Researcher: The target is the tail tube GTA-gp10-like protein from Sphingomonadaceae. The site mixes greasy helical surface with acidic side chains and a loop, so a binder has to cover hydrocarbon without stranding polar groups away from water.

The target sequence: MANKLKGEVAFNACGSNFTLVMDFNALCEIDTDLGISIDEIGAKLAGSAPTIRSVFRIGLAAKHGAMTDLEAGRLIGDIGPTKAAELLAEALQASFPEVAKPGADPRAAPGKPAPKKPRGTTGRP

The starting design, a 65-residue minibinder: SAEEKRRRMEEIMKEIREIEKIIEEIKAKGDLSEEDEKEIERLEMEVIKKFAEVIDIPLKLYLAQ

Backbone model:
Amino acid sequence: MANKLKGEVAFNACGSNFTLVMDFNALCEIDTDLGISIDEIGAKLAGSAPTIRSVFRIGLAAKHGAMTDLEAGRLIGDIGPTKAAELLAEALQASFPEVAKPGADPRAAPGKPAPKKPRGTTGRP
Amino acid sequence: SAEEKRRRMEEIMKEIREIEKIIEEIKAKGDLSEEDEKEIERLEMEVIKKFAEVIDIPLKLYLAQ
């Protein structure tokens, strides 16, 4: 049960459903467990397959509990490392939405007025 | 600024989609040579590097606040 408003990203791997969460607690665990500070995460992921695996493991722990690097590695082997990196990026965007792409949400685009209605206005654009 | 970072993220995602299209075109050939397999691997490494850049964007904005 994944909820993107809670920063959760669902995926299937090895015949099971998983939920990835890359919230502040996961970032803290990456620092304490792997010795990687928040501003280094991207660089380390780009340069190290073991780092992708360990970060993925940490992101799964919130919903699935303790997991070994070997178990996370089997999941990544099934979905592929590019999909794993994509899921990590999606989970981070879901948890830190200030850089989420502004959607075509009509309420989020107030500079594009709706056609005027002859029934009058609600007092709200 | 957050607007500059958002634009950069959109640009990177466009680049990723273009690379993924190339990977799929190579795979669609069906009889992949060793050279094709190495090219797919290289392209997949590039995609990972680009997703790593996408990962950094929200984190750097979070730290700046």

Modeller: The structures and changes in binding we discuss are all computed, and none is measured.

Researcher: What about Arg6Leu with Ala52Met in the binder? Arg6, in helix 1, grazes the target's loop around Val99. Ala52, in helix 2, rests against target Gly42 and Ala46.

Modeller: That variant is far less likely to bind, by the model, and has no reliable pose. Methionine may be too large for a spot so close to the target's helix, but the loss of arginine could also matter.

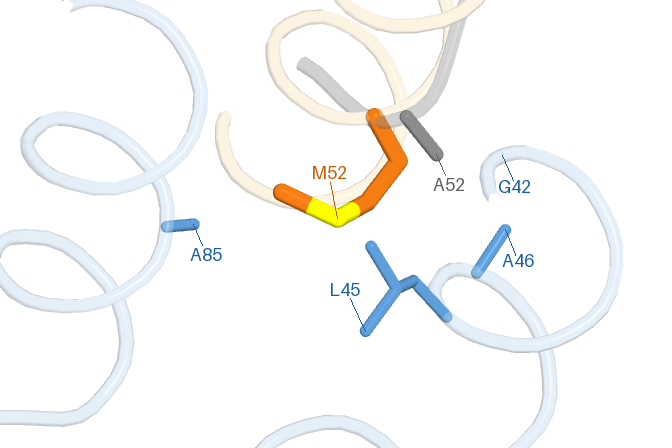
Ala52Met near target Gly42, Leu45 and Ala46, with the old side chain gray, the new one orange and target residues blue. The close-ups each come from a single predicted structure, whose polar contacts are dashed; a bond that most other predictions lack is treated as absent in the text.

Researcher: And Val47Ala with Phe51Arg? In helix 2, Val47 touches the target's Thr82, and Phe51 lies over its Ala85 and Glu86.

Modeller: The pair is predicted to be strongly deleterious, leaving the binder's placement uncertain. Arginine could in principle pair with Glu86, but trading away a ring while trimming valine probably costs too much nonpolar surface.

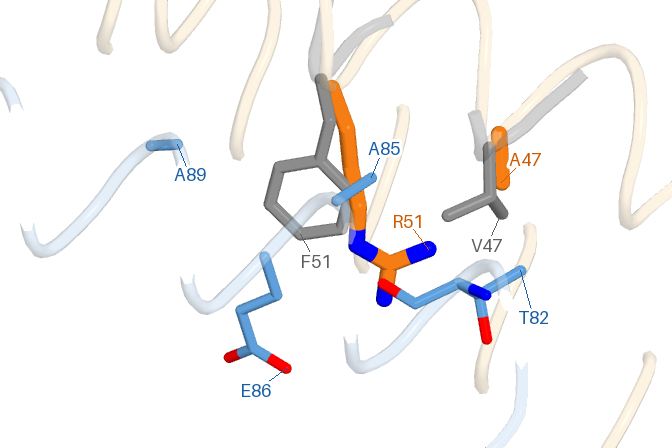
Phe51Arg and Val47Ala laid onto the earlier pose, near target Thr82, Ala85 and Glu86.

Researcher: Take Val54Pro with Ile55Asp, also in helix 2. Val54 skims target Ala89 and Gln93, while Ile55 sits among Leu45, Leu88, Ala89 and Leu92.

Modeller: Predicted binding falls sharply, and no convincing complex emerges. Proline can disrupt a helix, and aspartate would bury a charge among leucines. Either might be enough.

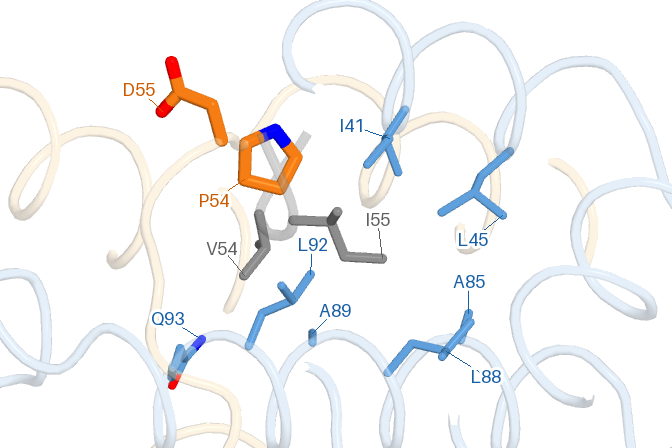
Ile55Asp and Val54Pro laid onto the earlier pose, near target Leu45, Leu88, Ala89 and Leu92.

Researcher: How do Phe51Tyr and Pro58Met fare? Phe51 covers target Ala85 and Glu86, and Pro58, further along helix 2, meets Leu92 and Val99.

Modeller: Together they are predicted to be beneficial, and this variant becomes the running best. Tyr51 keeps the same partners, while Met58 reaches the target's Ala89, Leu92, Gln93 and Ala100. Binder Met9 leaves Gln93 and Val99. Methionine plausibly fills more space and suits a helix better than proline, though tyrosine may contribute too.

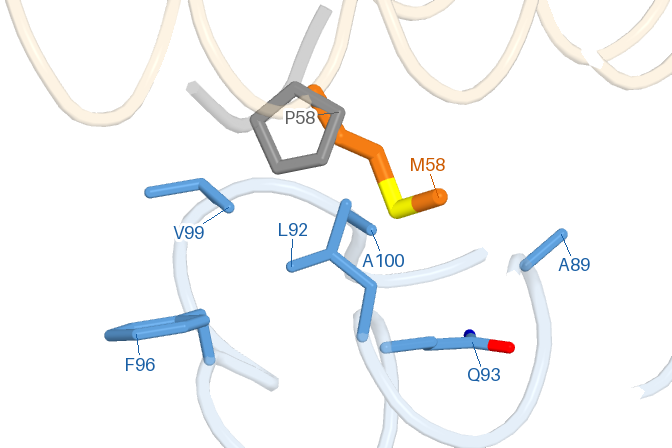
Pro58Met near target Ala89, Leu92, Gln93 and Ala100.

Researcher: On that design, consider Arg6Asp with Tyr62Lys. Arg6 now hydrogen-bonds to the target backbone at Glu98 and Val99, and Tyr62, in helix 2, leans on target Phe24 and Phe96.

Modeller: By the model, it is much less likely to bind. Asp6 loses those bonds and sits near the like charge of Glu98. Lys62 touches Phe96 and bonds to its backbone, but gives up Phe24. Repulsion and lost aromatic packing are both reasonable suspects.

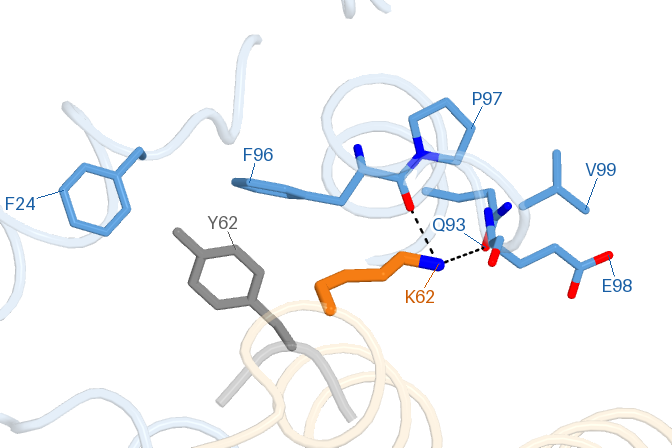
Tyr62Lys near target Phe24 and Phe96.

Researcher: What of Arg6Lys with Ile55Leu? Arg6 has those backbone bonds, and Ile55 is among the target's leucines.

Modeller: Conservative as they look, they are predicted to be highly deleterious. Lys6 only brushes the loop, and Leu55 keeps Leu88, Ala89 and Leu92 but loses Leu45. This suggests that shape matters beyond charge or greasiness, at one position or both.

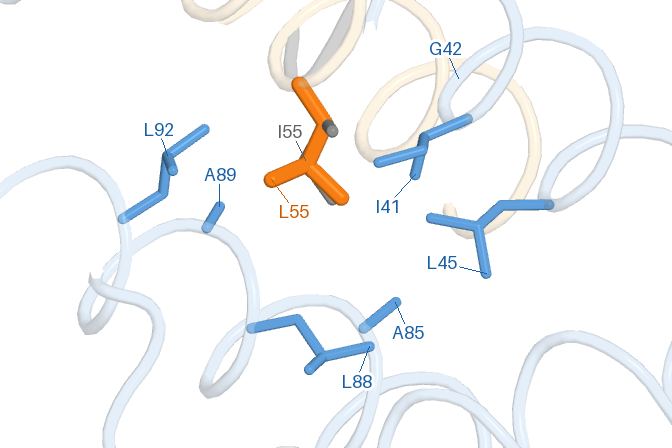
Ile55Leu near target Leu45, Leu88, Ala89 and Leu92.

Researcher: And Asp56Glu with Leu63Trp, in helix 2? Asp56 lies loosely by target Asp39, Gly42 and Ala43, and Leu63 contacts Ile38 and Asp39.

Modeller: The model makes this variant less likely to bind. Glu56 just grazes Gly42, while Trp63 keeps Ile38 and exchanges Asp39 for Phe24. The bulky ring may fit less well, but the contacts don't settle it.

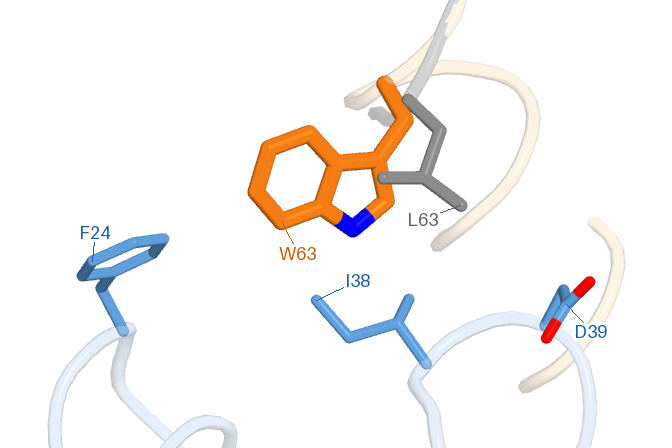
Leu63Trp near target Phe24, Ile38 and Asp39.

Researcher: Suppose we take Met9Ala and Lys60Leu. Met9, in helix 1, rests on target Ala100, and Lys60, in helix 2, is just within reach of Asp39.

Modeller: The predicted effect is deleterious. Ala9 has no lasting target contact, and Leu60 stays marginal. The binder probably misses its hold on the loop, the positive charge near Asp39, or both.

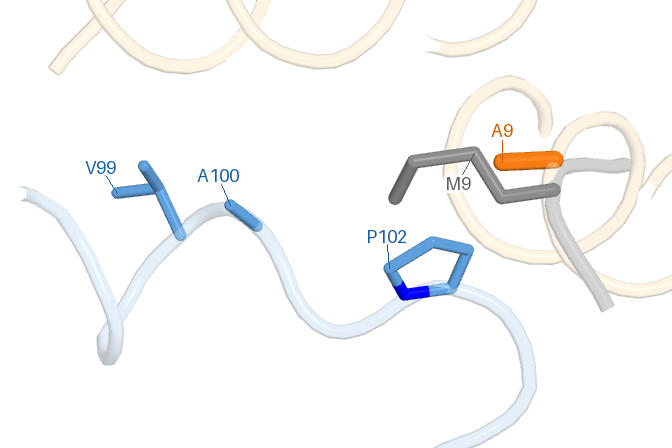
Met9Ala near target Val99, Ala100 and Pro102.

Researcher: What happens with Ile55Asn and Gln65Arg? Ile55 spans target Leu45 and the helix bearing Leu88 and Leu92. Gln65, at the binder's tip, lightly touches Glu98 and Val99.

Modeller: That one is less likely to bind, by the model. Asn55 retains Ala89 and Leu92 but loses Leu45 and Leu88, while Arg65 settles against Val99. Lost leucine contacts may be the cost, though they don't explain why the drop is smaller than in the Leu55 variant, whose accompanying substitution differs.

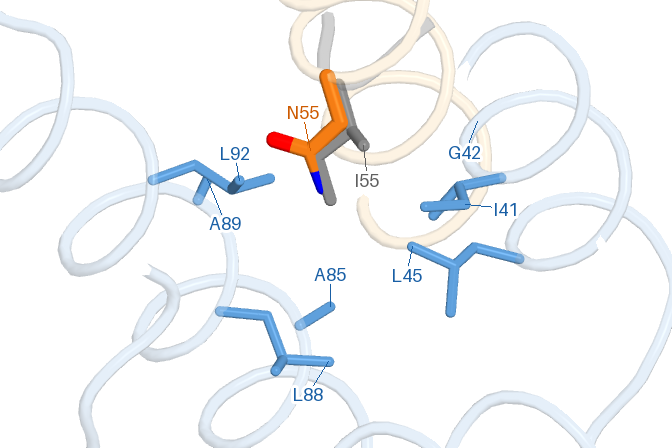
Ile55Asn near target Leu45, Leu88, Ala89 and Leu92.

Researcher: How about Leu59Phe with Tyr62Lys? Leu59, in helix 2, nestles among target Leu27, Ile38, Ile41 and Leu92, with Tyr62 against Phe24 and Phe96.

Modeller: A large deleterious effect is predicted, with no dependable pose. Phenylalanine may crowd that pocket, but Lys62 also appeared in an earlier steep drop, so Phe59 can't be judged alone.

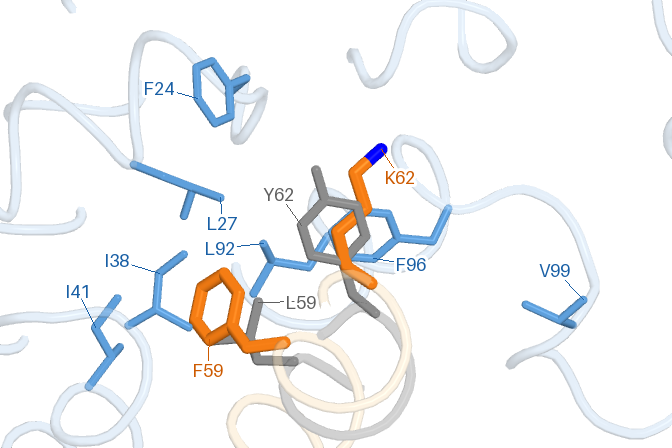
Leu59Phe and Tyr62Lys near target Phe24, Leu27, Ile38, Ile41, Leu92 and Phe96.

Researcher: And Val47Gly with Lys49Arg, in helix 2? Val47 sits on target Thr82, and Lys49 hardly reaches Ala46.

Modeller: Binding becomes less likely in the model. Gly47 nearly loses Thr82, although binder Tyr51 now touches it, and Arg49 remains peripheral. Glycine seems the likelier cause, since it removes packing and tends to loosen helices.

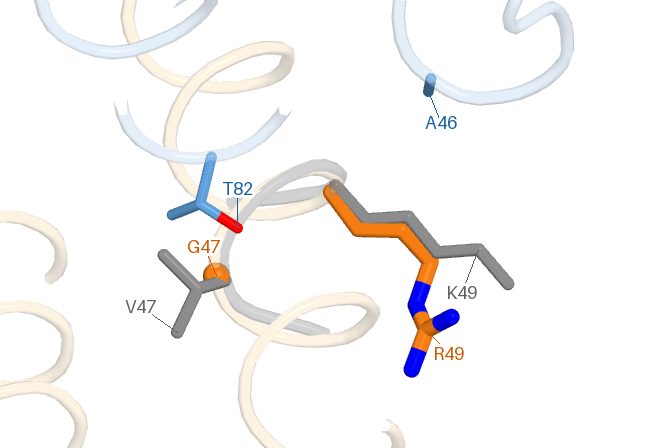
Val47Gly and Lys49Arg near target Ala46 and Thr82.

Researcher: Consider Arg6Glu with Lys60Met. Arg6 bonds to the target loop's backbone, and Lys60 is on the fringe of target Asp39.

Modeller: These are predicted to be deleterious. Glu6 lies against Pro102 without the backbone bonds, and Met60 against Asp39. Both remove positive charge near acidic target residues, which may outweigh the new packing.

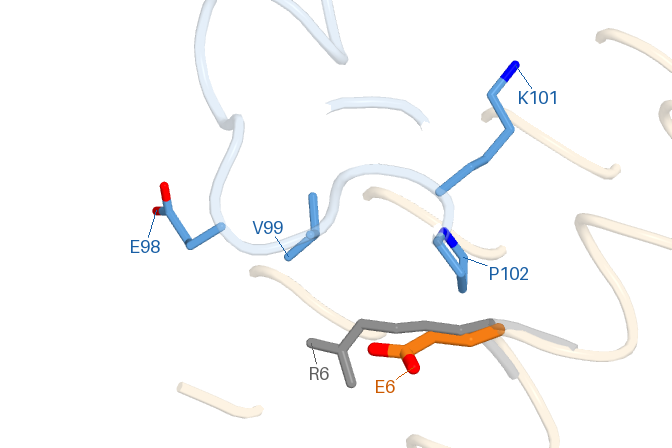
Arg6Glu near target Glu98, Val99 and Pro102.

Researcher: What about Ala52Leu with Tyr62Phe? In the running best, Ala52 contacts target Leu45 and Ala46, and Tyr62 contacts Phe24 and Phe96.

Modeller: The variant comes out less likely to bind, by the model. Phe62 keeps both aromatic partners. Leu52 trades Ala46 for the target's Ile52, and binder Glu44 slips off Thr82. Extra bulk at 52 may shift the helix, although the missing hydroxyl at 62 could also count.

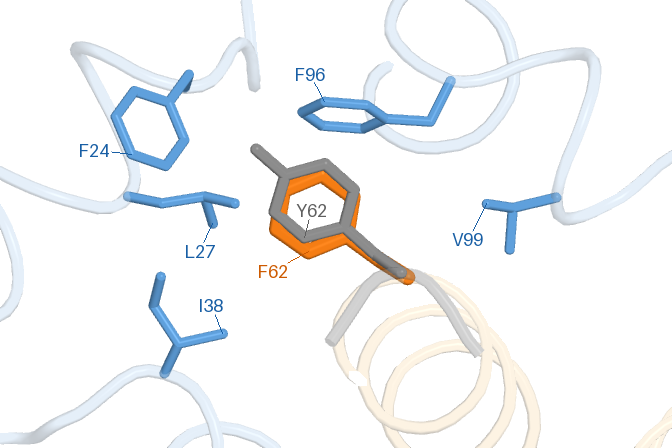
Tyr62Phe near target Phe24 and Phe96.

Researcher: And Lys49Trp with Ile55Trp? Lys49 is at the edge of target Ala46, and Ile55 is in the leucine patch.

Modeller: They are predicted to be severely deleterious. Yet Trp49 packs against Ala46, and Trp55 adds the target's Met22, Leu27 and Ile41 to the old partners. The contacts alone don't explain the result, though so large a ring may fit only with strain.

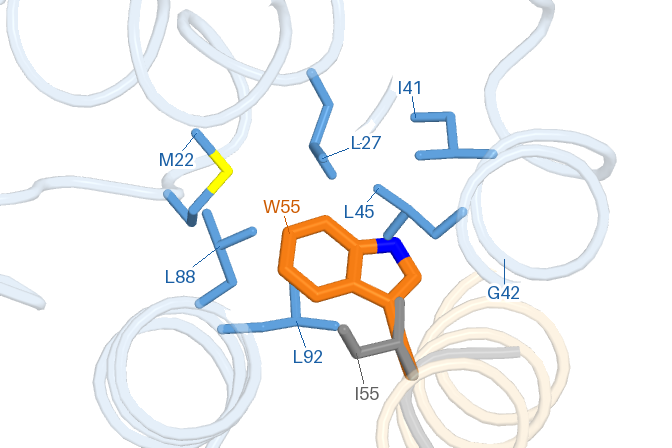
Ile55Trp near target Met22, Leu27, Ile41, Leu45, Leu88 and Leu92.

Researcher: Take Val54Phe with Met58Phe. Val54 has no persistent target contact here, and Met58 touches target Ala89, Leu92, Gln93 and Ala100.

Modeller: This variant is more likely to bind, by the model, and takes over as the running best. Phe54 covers Ala89 and Gln93, while Phe58 meets Leu92, Gln93, Phe96 and Val99. Binder Tyr62 also gains Val99. The rings, a helical turn apart, appear to form a continuous surface from the target's helix to its loop, though their shares can't be separated.

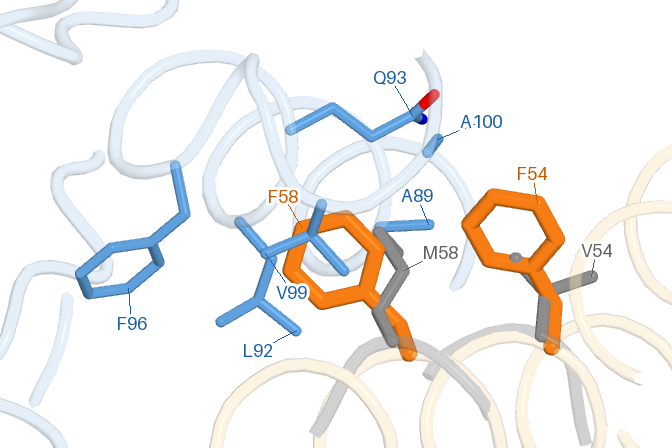
Met58Phe and Val54Phe near target Ala89, Leu92, Gln93, Phe96 and Val99.

Researcher: From there, what do Ile55Asp and Leu63Met do? Ile55 still holds the target's leucines, and Leu63 lies on its Ile38 and Asp39.

Modeller: The model finds binding far less likely and offers no trustworthy pose. Both Asp55 variants behave this way, which points toward the cost of burying a carboxylate.

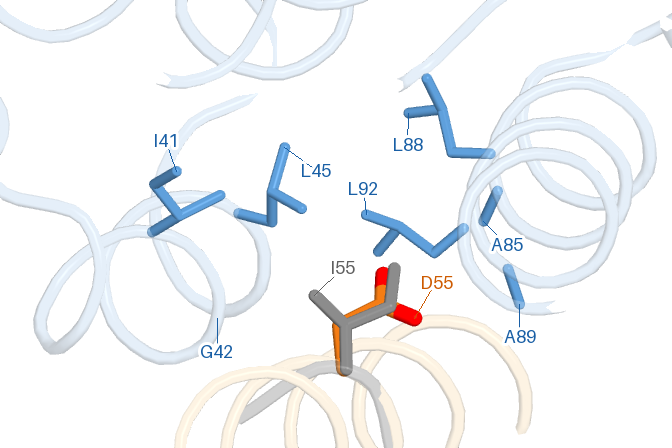
Ile55Asp laid onto the earlier pose, near target Leu45, Leu88, Ala89 and Leu92.

Researcher: And Lys49Arg with Lys60Arg? Lys49 skirts target Ala46, and Lys60 now packs against Asp39.

Modeller: The pair is predicted to be neutral, so the running best stands. Arg49 stays marginal, Arg60 hydrogen-bonds to the backbone of Asp39, and binder Met9 loses Ala100. These edge positions seem to accept either positive side chain.

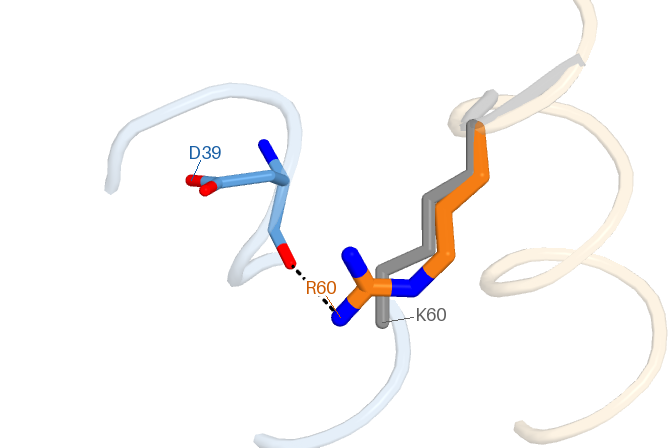
Lys60Arg near target Asp39, with the old binder laid onto the new pose.

Researcher: Which design is best overall, and what does this target want?

Modeller: The best carries Phe51Tyr, Val54Phe and Pro58Phe relative to the start. By the model it is far more likely to bind, and its interface is predicted with confidence.

Its sequence: SAEEKRRRMEEIMKEIREIEKIIEEIKAKGDLSEEDEKEIERLEMEVIKKYAEFIDIFLKLYLAQ

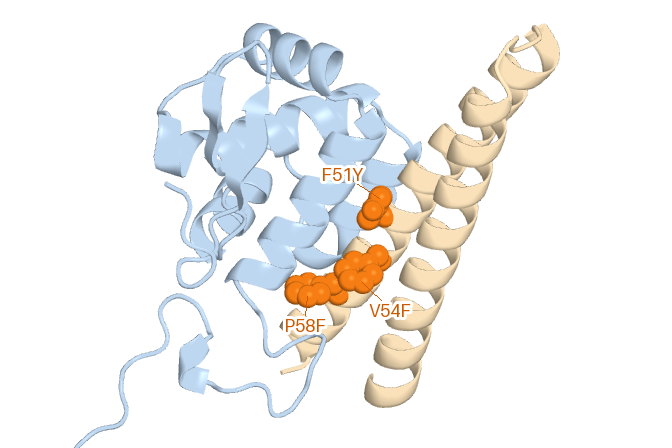
The final complex, with the target pale blue, the binder pale orange and side chains that differ from the start as orange spheres.

Modeller: The predictions favor a nonpolar face on binder helix 2, with Ile55 among the target's leucines and Leu59 against its Leu27, Ile38, Ile41 and Leu92. Around these they favor aromatic rings: Tyr51 over target Ala85 and Glu86, Phe54 over Ala89 and Gln93, and Phe58 and Tyr62 by Phe96 and Val99.

They also favor keeping binder position 52 small, Val47 on target Thr82 and Leu63 on Ile38. At the rim, they favor binder Arg6 and Met9 by the target's loop, and lysine or arginine at 60 beside Asp39.

Substitutions come in pairs throughout, so each preference is an inference. With that caveat, the predictions argue against charge at 55 or 62, acids at 6, proline or glycine within the binding helix, and extra bulk at 52, 55 or 59, even where it adds contacts.